The target is a lipocalin-like domain-containing protein from Hymenobacter.

Target sequence: MNRFSFVVLGLLAVSGISSSCSKDDVKPAATTSVVTAQMAQKWRLDDVYLNNQPAGSGSAIKDRYTIQFKADGTYVQTLMADGTTFNGTWKLDESKMLLNLVDHKGTAQDYNVGKVSNQELRYAWVNKSGETEERRFTSVL

Starting minibinder sequence: SDPFAGLSPKVRAAAEEFERRAREKFREKGVLTRSDAIHILDDVTDDLTNKEIYQLALAAAEIVKRISGEDYDLAGAILALPR

Every structure and effect described here is computed, and none has been confirmed by experiment.

The binder's Leu81, in a loop, rests against target Phe86. If leucine 81 to isoleucine were adopted, would it be worth keeping?

Prediction: Not especially; expected binding barely changes, and the starting design stays the reference. The variant has no reliable pose, so its contacts are unknown.

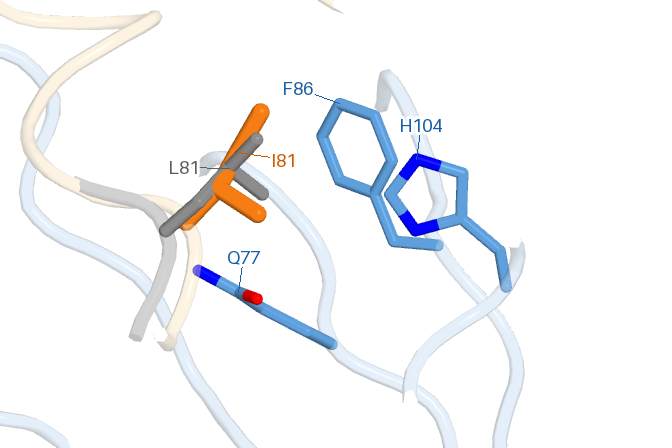
Leucine 81 to isoleucine near target Gln77, Phe86 and His104, with the old side chain gray, the new one orange and target residues blue. Only one of the repeated predictions is pictured each time, with dashes for its possible hydrogen bonds; the text follows the consensus of the predictions, so the two can differ.

Ile38, in the binder's second helix, also leans on target Phe86. What would you expect isoleucine 38 to histidine to do to binding?

Prediction: Probably weaken it. The variant cannot be placed with confidence, but a polar ring may suit the phenylalanine less than a hydrocarbon side chain does.

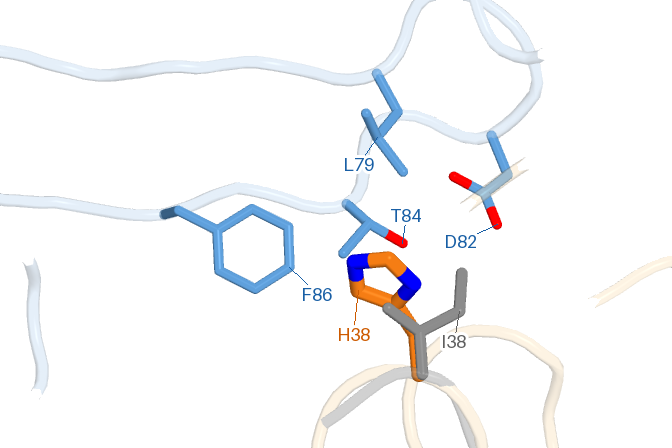
Isoleucine 38 to histidine, laid onto the reference pose, with target Leu79, Asp82, Thr84 and Phe86.

Gly76, in the binder's fourth helix, grazes target Lys62 and Asp63. How does glycine 76 to arginine compare with the reference?

Prediction: It probably underperforms. No dependable pose emerges, though a long, positive side chain may be crowded here or repelled by Lys62.

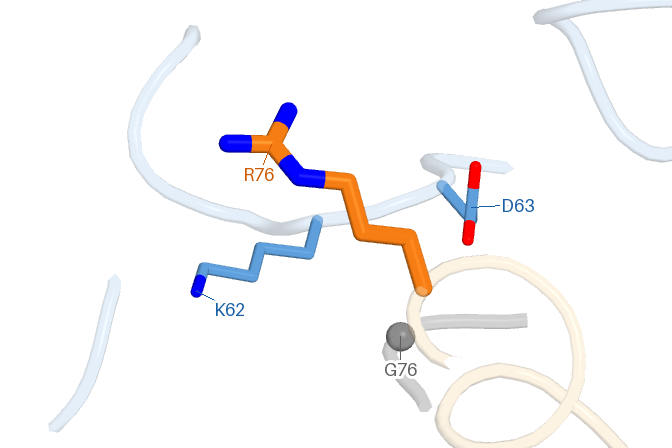
Glycine 76 to arginine beside target Lys62 and Asp63.

Lys65, in the binder's third helix, has no lasting contact with the target. Is lysine 65 to arginine likely to strengthen binding?

Prediction: No, it is probably neutral, and it is not kept. The arginine also stays clear of the target and preserves the charge. Binder Ile38 loses its packing on target Phe86, at no evident cost.

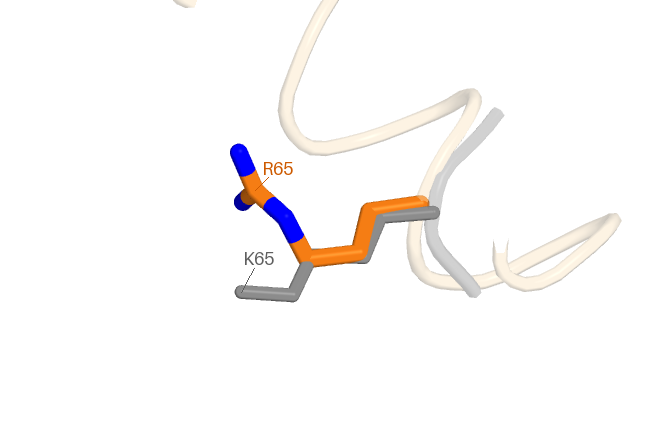
Lysine 65 to arginine, with no target residue close enough to draw.

The binder's Arg34, in the second helix, forms salt bridges with target Asp63 and Asp82. Its Ala80, in the fourth, sits against target Tyr65 and makes backbone hydrogen bonds to Gln77 and Arg135. Would arginine 34 to histidine with alanine 80 to valine be worth keeping?

Prediction: No, modelled binding declines, and the pose is uncertain. A shorter, mostly neutral histidine would struggle to hold both aspartates, but the valine may share the blame.

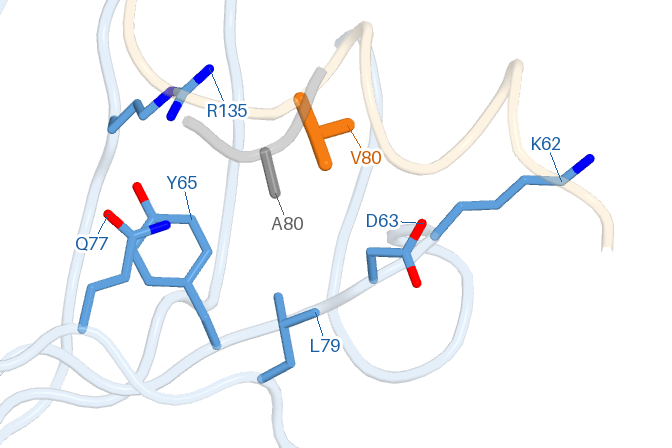
Alanine 80 to valine among target Asp63, Tyr65, Gln77 and Arg135.

Binder Ala80 offers target Tyr65 only a methyl group. What would you expect from alanine 80 to phenylalanine?

Prediction: Probably stronger binding, and this variant becomes the reference. The ring packs against target Leu45, Val48, Ile61, Tyr65 and Arg135, while the backbone bonds to Gln77 and Arg135 persist. It seems to fill a largely hydrophobic hollow that alanine leaves empty. Elsewhere, binder His39 loses its hydrogen bond to the backbone of target Thr85.

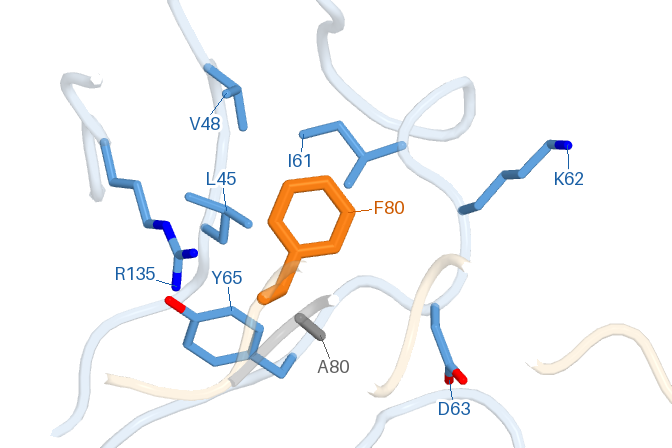
Alanine 80 to phenylalanine among target Leu45, Val48, Ile61, Tyr65 and Arg135.

With binder Phe80 seated among those target residues, how does phenylalanine 80 to glutamine compare with the reference?

Prediction: It probably underperforms, so phenylalanine stays. Glutamine hydrogen-bonds to the backbone of target Lys62 and touches Asp63 and Tyr65, but gives up Leu45, Val48, Ile61 and the bond to Gln77. The new polar contact apparently cannot repay the lost hydrophobic packing.

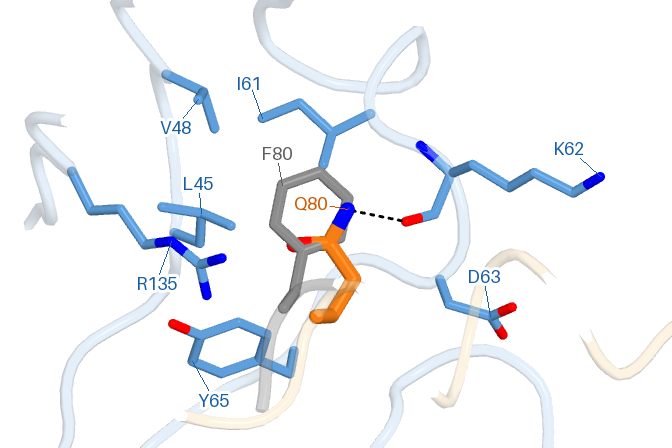
Phenylalanine 80 to glutamine among target Val48, Ile61, Lys62, Asp63 and Tyr65.

The binder's Leu48, in a loop, just brushes target Lys128, and its Ala75, in the fourth helix, makes no steady contact. Is leucine 48 to methionine with alanine 75 to glycine likely to strengthen binding?

Prediction: Yes, likely by a large margin, and both replacements join Phe80 in the reference. Met48 still only brushes target Lys128, and Gly75 grazes Lys62, which explains little. Binder Ile38 gains packing on target Thr84 and binder Asp42 on Phe86, while binder Asp46 loses its salt bridge to Lys105. The binder may settle a little differently, but neither replacement can be credited alone.

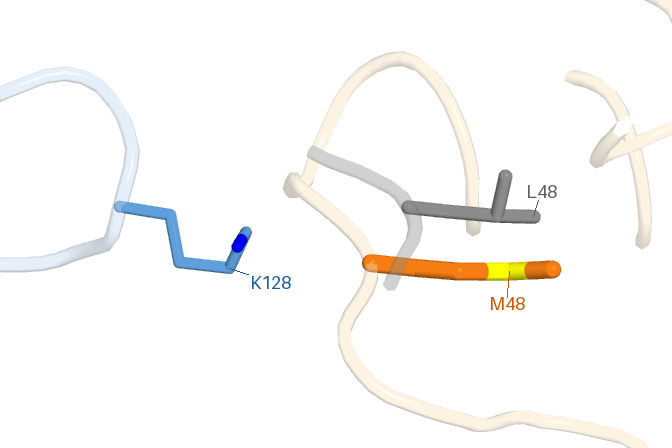
Leucine 48 to methionine beside target Lys128.

Binder Met48 lies at the edge of target Lys128, and the binder's last residue, Arg83, now forms a salt bridge with target Glu133, close to the like-charged Arg135. Would methionine 48 to isoleucine with arginine 83 to threonine be worth keeping?

Prediction: No, computed binding declines sharply. The pose shifts, Ile48 has no steady contact, and Thr83 meets target Asp103, Thr107 and Lys128 instead of Glu133. The lost salt bridge is a plausible cause, though the isoleucine may contribute.

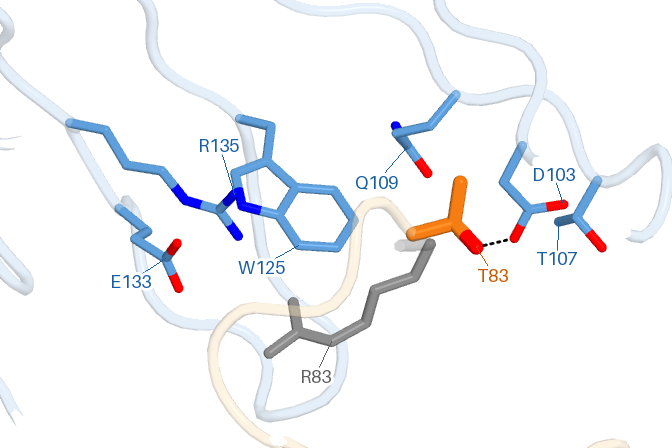
Arginine 83 to threonine near target Asp103, Thr107, Glu133 and Arg135.

Asp42, in the binder's second helix, packs on target Phe86, sits near the like-charged Asp103, and holds Lys105 by a salt bridge and a backbone hydrogen bond. Binder Thr49, in a loop, rests on target Lys128. What would you expect from aspartate 42 to tyrosine with threonine 49 to tryptophan?

Prediction: Probably weaker binding. Tyr42 gives up the salt bridge but spreads over target Phe86, Asp103, His104 and Lys105, and Trp49 covers Lys128 and Ser129. Meanwhile binder Ser35 loses its packing on target Thr84, and binder Phe80 on Tyr65. The added bulk may unseat more useful contacts.

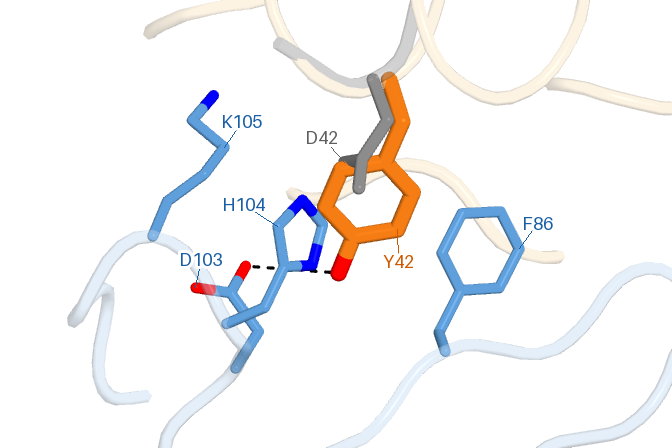
Aspartate 42 to tyrosine with target Phe86, Asp103, His104 and Lys105.

The charge of binder Asp42 lies between target Lys105 and Asp103. How does aspartate 42 to alanine compare with the reference?

Prediction: It probably matches the reference, which stays unchanged. Alanine keeps the packing on target Phe86 and the backbone bond to Lys105. The salt bridge seems dispensable, perhaps because repulsion from Asp103 disappears with it.

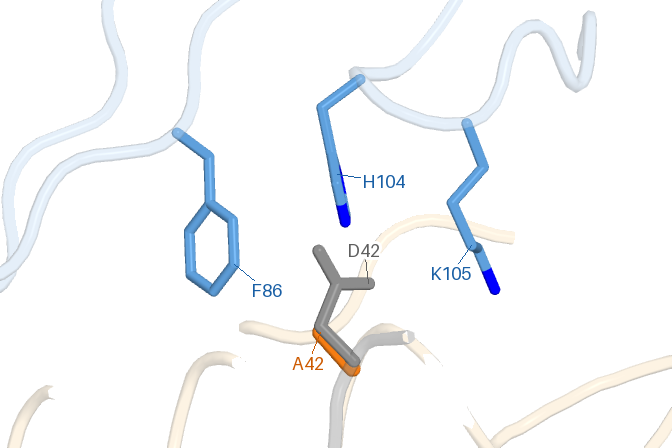
Aspartate 42 to alanine with target Phe86, His104 and Lys105.

Binder Arg34 pairs with target Asp63 and Asp82, and binder Arg83 with Glu133. Is arginine 34 to tryptophan with arginine 83 to leucine likely to strengthen binding?

Prediction: No, it probably weakens it greatly, and no trustworthy pose is found. Neither hydrophobic side chain can form a salt bridge, a likely reason, though their separate costs are unknown.

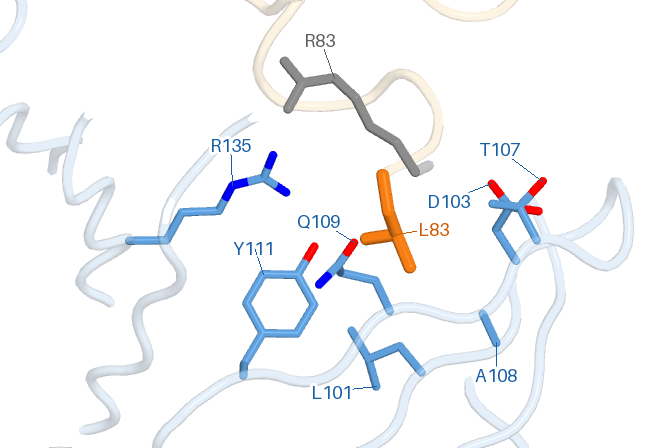
Arginine 83 to leucine near target Asp103, Gln109, Tyr111 and Arg135.

Binder Ile38 now packs on both target Thr84 and Phe86, while binder Arg83 reaches Glu133. Would isoleucine 38 to valine with arginine 83 to histidine be worth keeping?

Prediction: No, expected binding falls steeply. The smaller valine retains only Phe86, and histidine trades the salt bridge for a backbone hydrogen bond to target Lys128. Binder Ser35 also loses its packing on Thr84. Thinner packing and the missing charge may both matter.

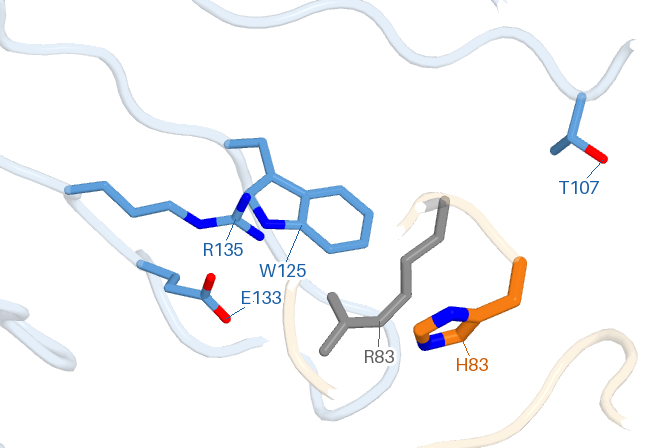
Arginine 83 to histidine near target Thr107, Trp125, Glu133 and Arg135.

Binder Gly76 still passes lightly by target Lys62 and Asp63. What would you expect glycine 76 to lysine to do to binding?

Prediction: Probably weaken it a great deal. The lysine presses on target Lys62 without pairing with Asp63, the pose moves, and binder Ile38 leaves target Thr84. As with arginine, length and positive charge seem unwelcome here.

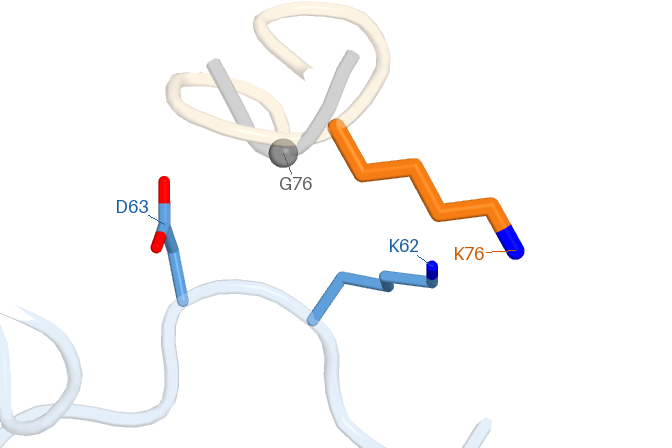
Glycine 76 to lysine beside target Lys62 and Asp63.

Ser35, in the binder's second helix, packs on target Thr84 and hydrogen-bonds to it. Binder Asp73, in a loop, forms a salt bridge with target Lys62. How does serine 35 to proline with aspartate 73 to tyrosine compare with the reference?

Prediction: It probably underperforms by a wide margin. Pro35 touches target Asp82 instead of Thr84, and Tyr73 lies against Lys62 with no charge to offer. Either lost polar contact could be responsible, and proline may also strain the helix.

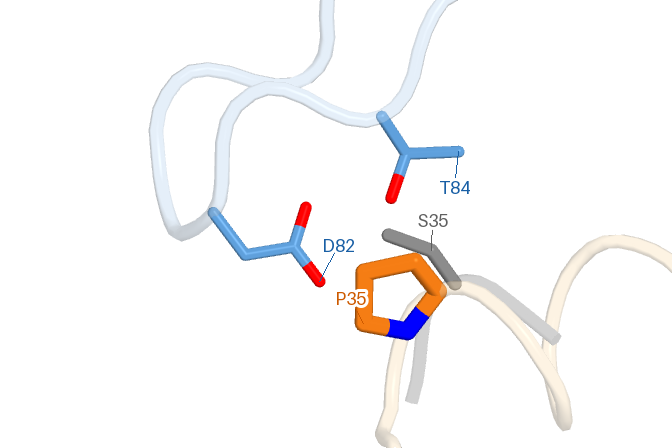
Serine 35 to proline beside target Asp82 and Thr84.

Binder Arg34 spans target Asp63 and Asp82, while binder Leu81 now only skims Phe86. Is arginine 34 to lysine with leucine 81 to methionine likely to strengthen binding?

Prediction: No, it probably weakens it markedly, and the pose is unreliable. Lysine keeps the charge but may not bridge two aspartates as arginine's broad guanidinium group can. The methionine's part is unresolved.

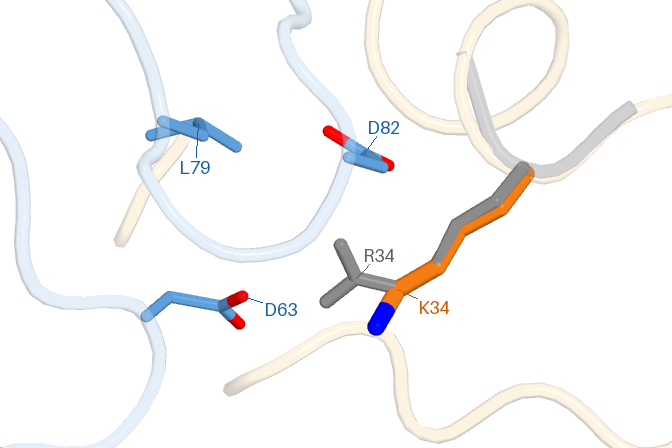
Arginine 34 to lysine, laid onto the reference pose, with target Asp63, Leu79 and Asp82.

Asp43, in the binder's second helix, hydrogen-bonds to target His104, and binder Asp47, in a loop, forms a salt bridge with target Lys128. Would aspartate 43 to glutamate with aspartate 47 to glutamine be worth keeping?

Prediction: No, modelled binding drops heavily, with no convincing pose. Glutamine lacks the charge to pair with Lys128, and the longer glutamate may overshoot His104, but both explanations are tentative.

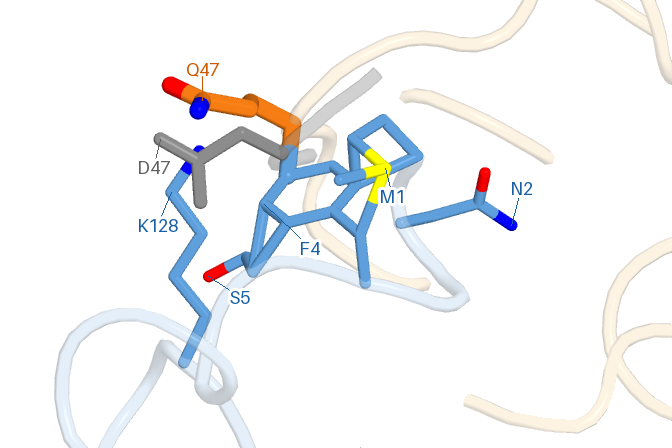
Aspartate 47 to glutamine near target Met1, Asn2, Phe4, Ser5 and Lys128.

The best design carries leucine 48 to methionine, alanine 75 to glycine and alanine 80 to phenylalanine. Its interface is confidently modelled, and it is predicted to bind far better than the starting design.

Final sequence: SDPFAGLSPKVRAAAEEFERRAREKFREKGVLTRSDAIHILDDVTDDMTNKEIYQLALAAAEIVKRISGEDYDLGGAILFLPR

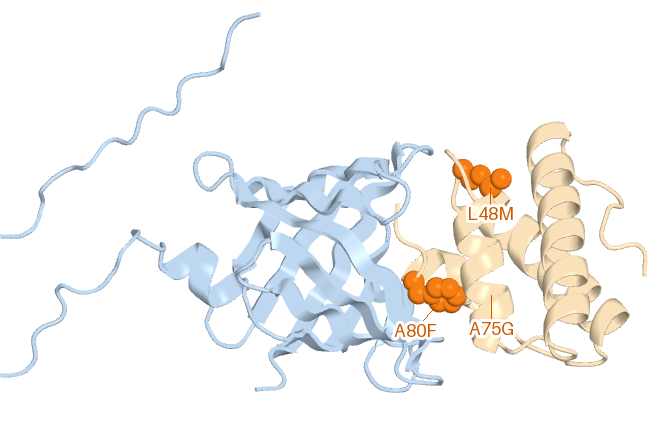
The final complex, with the target pale blue, the binder pale orange and the side chains that differ from the start as orange spheres.

What does this target want from a binder? The predictions most clearly favor phenylalanine at binder position 80, over alanine or glutamine. In the final design it packs on target Asp63, Tyr65, Leu79 and Phe86. They also favor Met48 and Gly75 as a pair, and a hydrophobic Ile38 against target Thr84 and Phe86.

Around this core, they favor keeping the binder's polar partners: Arg34 for target Asp63 and Asp82, Arg83 for Glu133, Asp73 for Lys62, Asp47 for Lys128, Ser35 for Thr84 and Asp43 for His104. These are only ever replaced alongside another residue, so their individual worth is less certain. Binder position 42 tolerates alanine, and position 65 arginine. The predictions argue against long, positive side chains at 76, histidine at 38, and bulky aromatics at 42 and 49 together.